Fitting a minibinder to a DUF6922 protein

The binding site on this clostridial DUF6922 domain-containing protein mixes aromatic and aliphatic side chains with charged ones, mostly along helices. A binder has to cover the greasy surface without leaving polar groups cut off from water and unpaired.

The target sequence is: MSLPGFLKQFFWDVAFADLDARADYYFVIERLLEFGNDRAIRWVLEQYTDAELLEVIKTSPRLSIKTGSFWRCYYHLQEDELRCLRPPSHRGDKRHWNY

The starting 82-residue minibinder is: PLRSAFLLFYDKTVKSDEEAKKKALEYARKKYPGEDIEVVMAYVSRDEDGKPFVTAIVGKKGAEITIVDLIRDFFKALAERN

All structures here are computed, so every binding effect is a prediction rather than a measurement. Each design is compared with the parent sequence, the best so far, and only improvements are carried forward. Substitutions are always in the binder, and target residues are labelled as such.

The first design changes Met41 to Phe, Arg46 to Gly and Ile71 to Glu. Met41 rests on target Cys73 and His76, Arg46 grazes target Ile65, and Ile71, in the second helix, meets target Asp38, Ile41 and Leu45. Where these substitutions are made, predicted affinity falls sharply. No reliable pose emerges. A carboxylate among hydrophobic groups and beside target Asp38 is a plausible cause, though it is not tested alone.

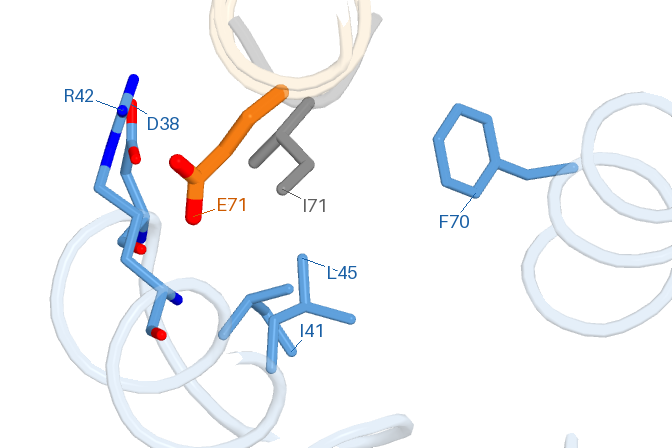
Ile71 to Glu, laid onto the parent's pose near target Asp38, Ile41 and Leu45, with the old side chain gray, the new one orange and target residues blue. Throughout, dashed lines are the polar contacts of just the one model drawn; only those that persist from model to model count as bonds in the text.

The next design changes Ser45 to Asn, Glu48 to Gln and Arg81 to Ala. Ser45, on the second strand, brushes target Ser69 and Arg72, loop residue Glu48 brushes target Ile65, and Arg81 has no lasting partner. Swap these in and the binder is predicted to end up stronger, becoming the parent sequence. Asn45 hydrogen-bonds to target Ser69 and Arg72, and the binder's Val44 backbone also bonds to that arginine. The amide's longer reach may explain the gain, although the other substitutions could contribute.

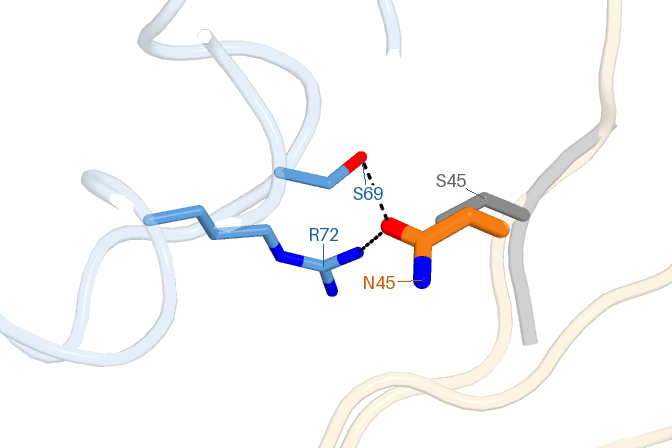
Ser45 to Asn, with target Ser69 and Arg72.

Ile71 to Gln replaces a side chain lying against target Asp38 and Ile41. From what the model says, this likely diminishes binding greatly. The binder has no dependable placement, suggesting that even a neutral amide is too polar for this patch.

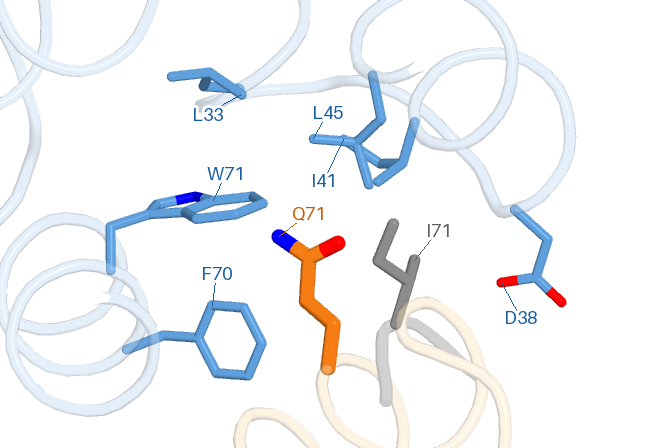
Ile71 to Gln, with target Asp38, Ile41 and Phe70.

Met41 to Phe alters the second strand where it covers target Cys73 and His76. With this substitution, computed affinity drops steeply. Phe41 keeps only the histidine contact, perhaps because a rigid ring cannot bend toward the cysteine as methionine does.

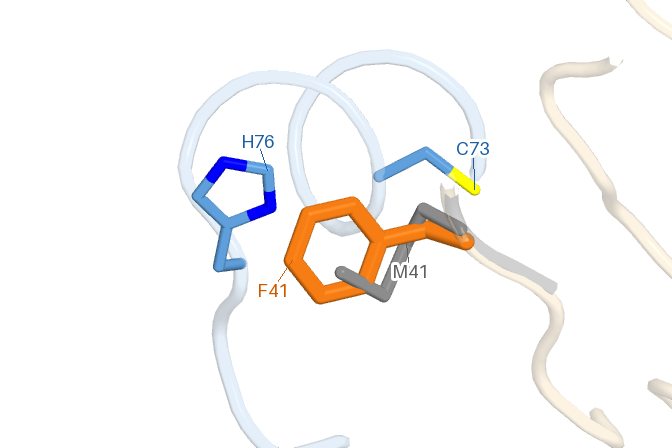
Met41 to Phe, with target Cys73 and His76.

Now take Asn45 to Gln, Ile67 to Tyr and Leu78 to Phe. Asn45 bonds to target Ser69 and Arg72. On the second helix, Ile67 meets target Leu45 and Tyr74, and Leu78 meets target Lys66. Swap these in and the modelled binder ends up weaker. Both rings retain their predecessors' partners, but Gln45 loses the serine, and target Arg72 loses its links to binder Asp17 and Val44. The longer amide may upset this network, though the rings could share the blame.

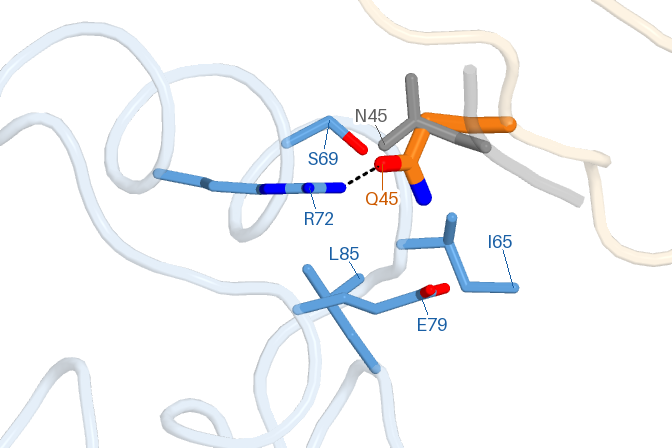
Asn45 to Gln, with target Ser69 and Arg72.

Another design combines Thr55 to Tyr, Ile67 to Asp and Ile71 to Met. Thr55, on the third strand, skims target Ser69 and Cys73, while the isoleucines cover target Asp38, Ile41, Leu45 and Tyr74. According to the model, the combination likely weakens binding severely. There is no trustworthy pose to inspect, but burying a charge at position 67 could be costly.

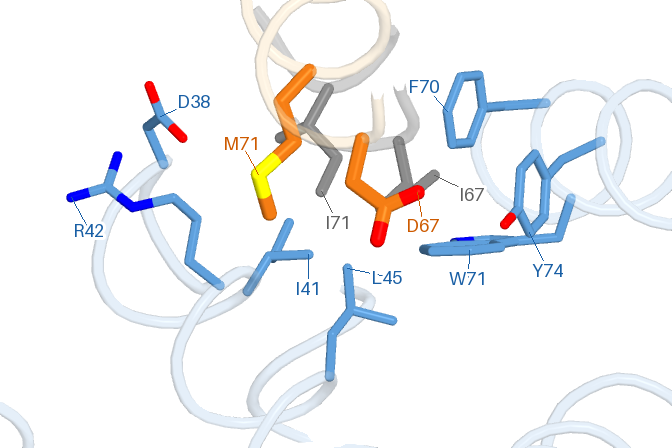
Ile71 to Met and Ile67 to Asp, laid onto the parent's pose near target Ile41, Leu45 and Tyr74.

Phe6 to Ile replaces a first-strand ring that sits on target Phe70 and Cys73. Where this substitution is made, predicted affinity plunges. The complex is left uncertain, possibly because the shorter, branched side chain cannot fill the ring's space.

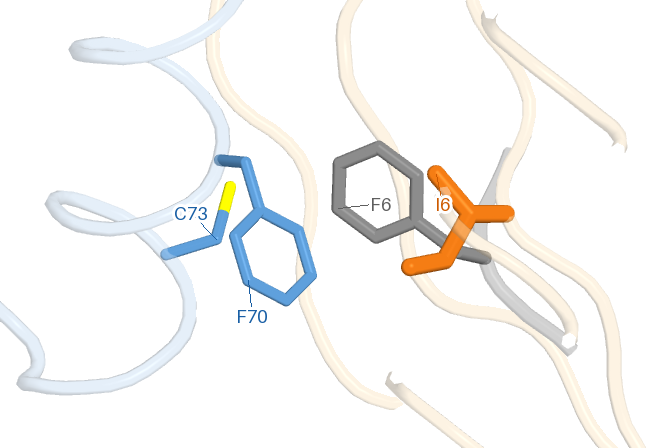
Phe6 to Ile, with target Phe70 and Cys73.

Tyr43 to Trp enlarges a second-strand residue lying on target Arg72 and Cys73. Swap it in and the binder is expected to end up far weaker. No convincing pose is found, and the fused rings may simply be too bulky here.

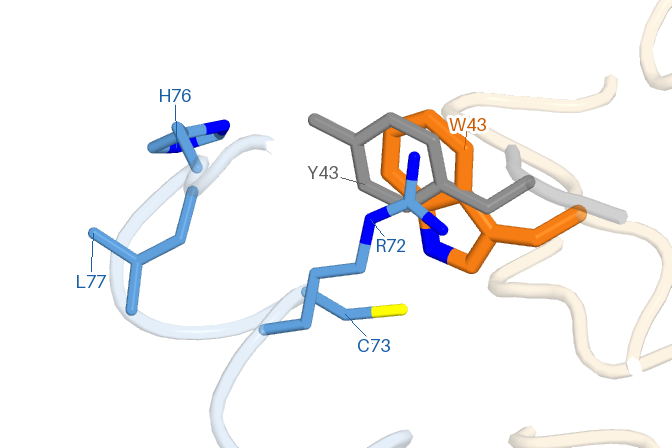
Tyr43 to Trp, with target Arg72, Cys73, His76 and Leu77.

Ile71 to Trp enlarges the helix residue facing target Asp38 and Ile41. From what the model says, this likely enhances binding greatly, and the design becomes the parent sequence. The indole lies against target Ile41, Phe70 and Trp71 and hydrogen-bonds to the target Gly36 backbone. It probably succeeds by pairing a donor with a broad nonpolar face, which glutamine lacks. Elsewhere, binder Tyr10 bonds to target Lys66 and binder Tyr43 to the target Leu77 backbone, while binder Phe75 gives up its packing.

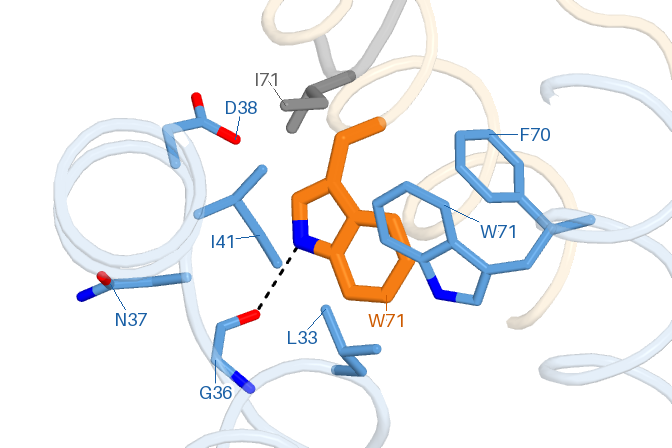
Ile71 to Trp, with target Gly36, Ile41, Phe70 and Trp71.

Phe74 to Glu changes a second-helix residue that covers target Lys66, Thr67 and Phe70. Where it is made, modelled affinity falls a long way. No reliable pose remains, suggesting that the nearby lysine cannot compensate for lost aromatic packing.

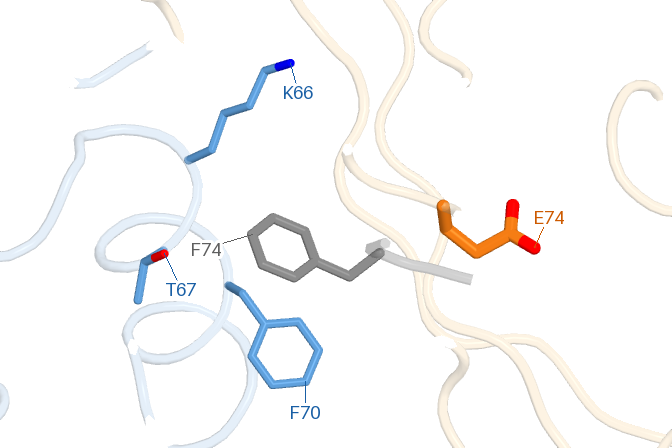
Phe74 to Glu, with target Lys66, Thr67 and Phe70.

Next come Gln48 to Asp, Ile67 to Asp and Trp71 to Met. Gln48 grazes target Ile65, Ile67 contacts target Leu45, Phe70, Trp71 and Tyr74, and the binder's tryptophan bonds to target Gly36. Swap these in and the predicted binder ends up much weaker. Asp67 holds only target Tyr74, albeit with a hydrogen bond, and Met71 packs into the hydrophobic patch without bonding to the glycine. Both losses probably matter.

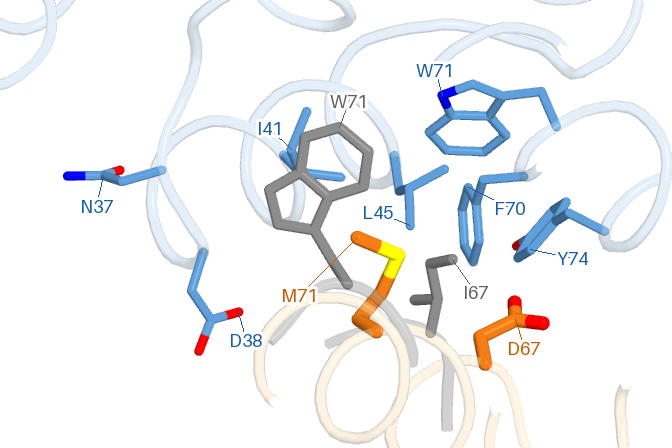
Trp71 to Met and Ile67 to Asp, with target Ile41, Leu45, Phe70 and Tyr74.

Met41 to Ser shortens the side chain over target Cys73 and His76. The model indicates that this likely has little effect on binding, so the parent sequence stays. Ser41 hydrogen-bonds to the target Cys73 backbone, which may offset the lost packing. Unlike phenylalanine, it still engages the cysteine.

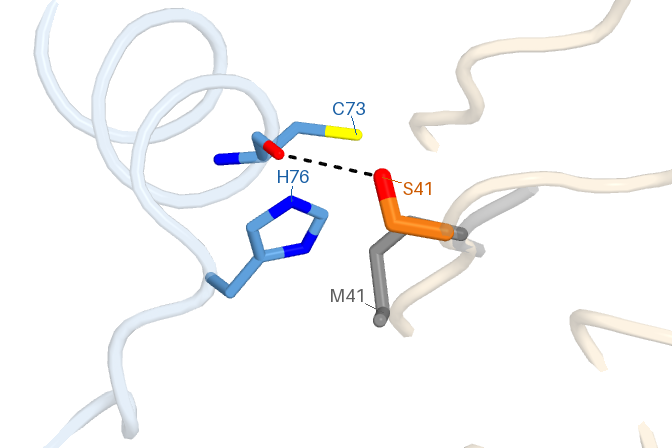
Met41 to Ser, with target Cys73 and His76.

Tyr43 to Leu replaces a residue that touches target Arg72, Cys73 and His76 and bonds to target Leu77. Where this substitution is made, predicted affinity is roughly preserved. Leu43 keeps just the arginine and cysteine contacts, so the others appear dispensable.

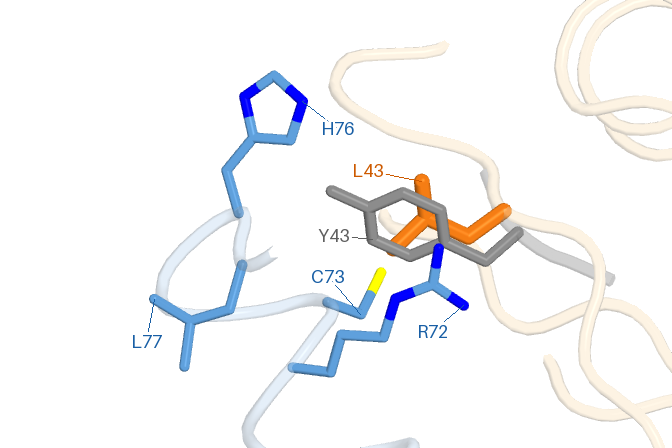
Tyr43 to Leu, with target Arg72, Cys73, His76 and Leu77.

Tyr43 to Gln alters the same contacts, alongside Asp49 to His and Ile67 to Leu. Loop residue Asp49 has no regular partner, while Ile67 sits among target Leu45, Phe70, Trp71 and Tyr74. Swap these in and the design is predicted to bind much like the parent sequence, which is retained. Gln43 lies along target Arg72 and Cys73 and bonds to the target backbone at Cys73 and Leu77, while Leu67 keeps isoleucine's partners. Both seem to be adequate stand-ins.

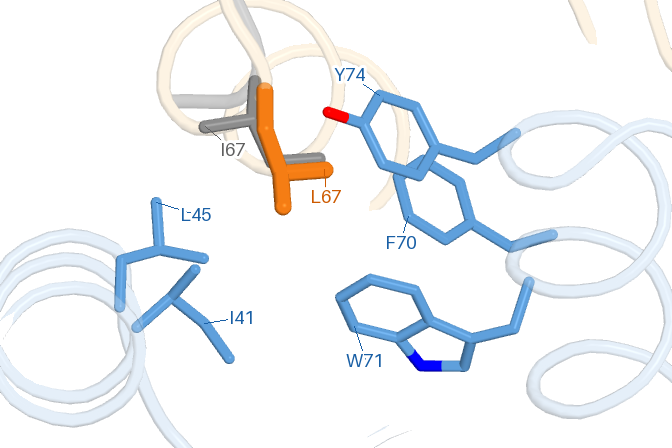
Ile67 to Leu, with target Leu45, Phe70, Trp71 and Tyr74.

Ile67 to Val, Val68 to Met and Trp71 to Leu all fall on the second helix. Val68 touches target Asp38 and Arg42, and the other two share target Phe70 and Trp71. From what the model says, the set likely diminishes binding greatly. Val67 and Leu71 both lose those aromatic partners, the bond to target Gly36 disappears, and Met68 keeps only the arginine. The smaller side chains probably underfill the patch.

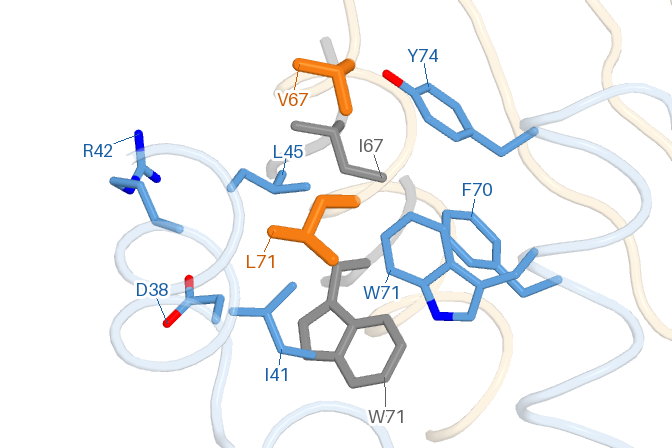
Trp71 to Leu and Ile67 to Val, with target Ile41, Phe70, Trp71 and Tyr74.

Phe6 to Met revisits the contact with target Phe70 and Cys73. Where it is made, computed affinity drops sharply. Met6 touches the same partners, so its contacts do not explain the loss. Together with the isoleucine result, this suggests a need for a flat, rigid ring.

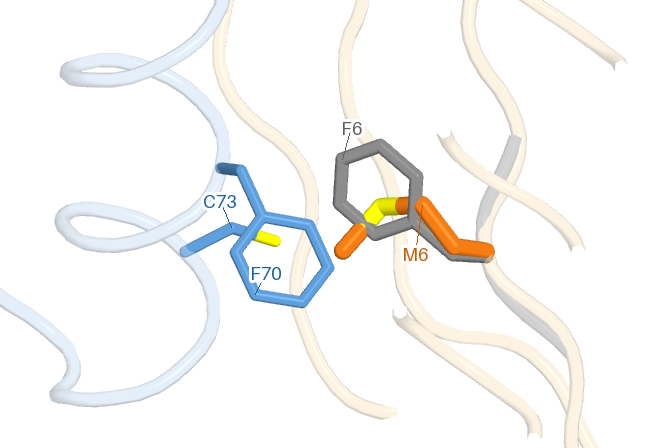
Phe6 to Met, with target Phe70 and Cys73.

Consider Gln48 to Glu, Arg72 to Asn and Phe75 to Met. Gln48 brushes target Ile65, binder Arg72 forms a salt bridge with target Asp38, and Phe75 skims target Phe35 and Gly36. Swap these in and the modelled binder ends up stronger, becoming the parent sequence. Glu48 settles onto target Ile65, the salt bridge goes, Met75 makes only glancing contacts, and binder Ile67 gains target Ile41. Closer seating may help, but no single substitution can be credited.

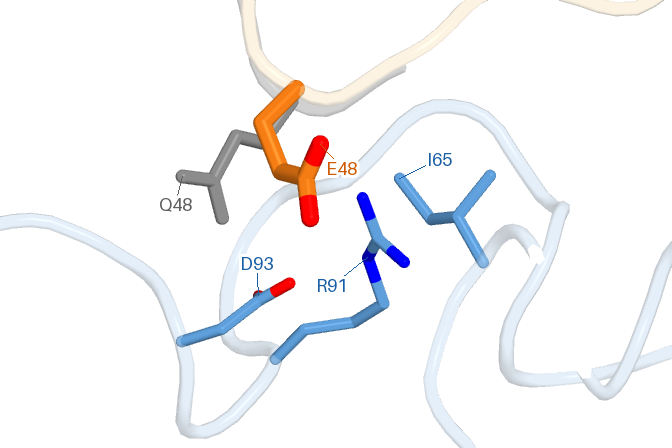
Gln48 to Glu, with target Ile65, Arg91 and Asp93.

Asp17 to Tyr changes a first-helix residue that forms a salt bridge with target Arg72. By the model's account, this likely reduces binding drastically. No dependable pose results, plausibly because tyrosine adds bulk and cannot balance the arginine's charge.

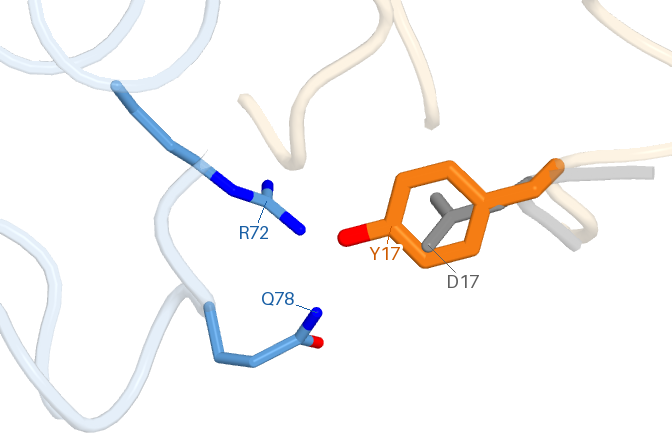
Asp17 to Tyr, laid onto the parent's pose near target Arg72 and Gln78.

The best design overall carries Ser45 to Asn, Ile71 to Trp, Arg72 to Asn, Phe75 to Met and Arg81 to Ala, with position 48 back at glutamate. Its interface is confidently modelled, and it is predicted to bind far better than the start.

Its sequence is: PLRSAFLLFYDKTVKSDEEAKKKALEYARKKYPGEDIEVVMAYVNRDEDGKPFVTAIVGKKGAEITIVDLWNDFMKALAEAN

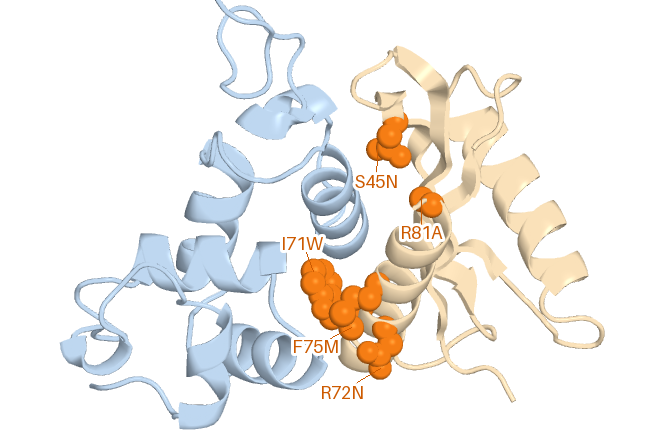
The whole final complex, with the target pale blue, the binder pale orange and side chains that differ from the start as orange spheres.

For this target, the predictions favor a well-filled hydrophobic center around target Phe70. On the binder, that means tryptophan at 71, able to bond to target Gly36, phenylalanines at 6 and 74, and isoleucine or leucine at 67. Beside this center they favor polar partners for target Arg72 and Ser69, supplied by binder Asp17, Asn45 and the Val44 backbone. Binder position 41 accepts methionine or serine, and 43 accepts tyrosine, leucine or glutamine. The predictions argue against Phe41 or Trp43, against replacing Asp17 with a ring, and against putting carboxylates or smaller side chains into the hydrophobic center.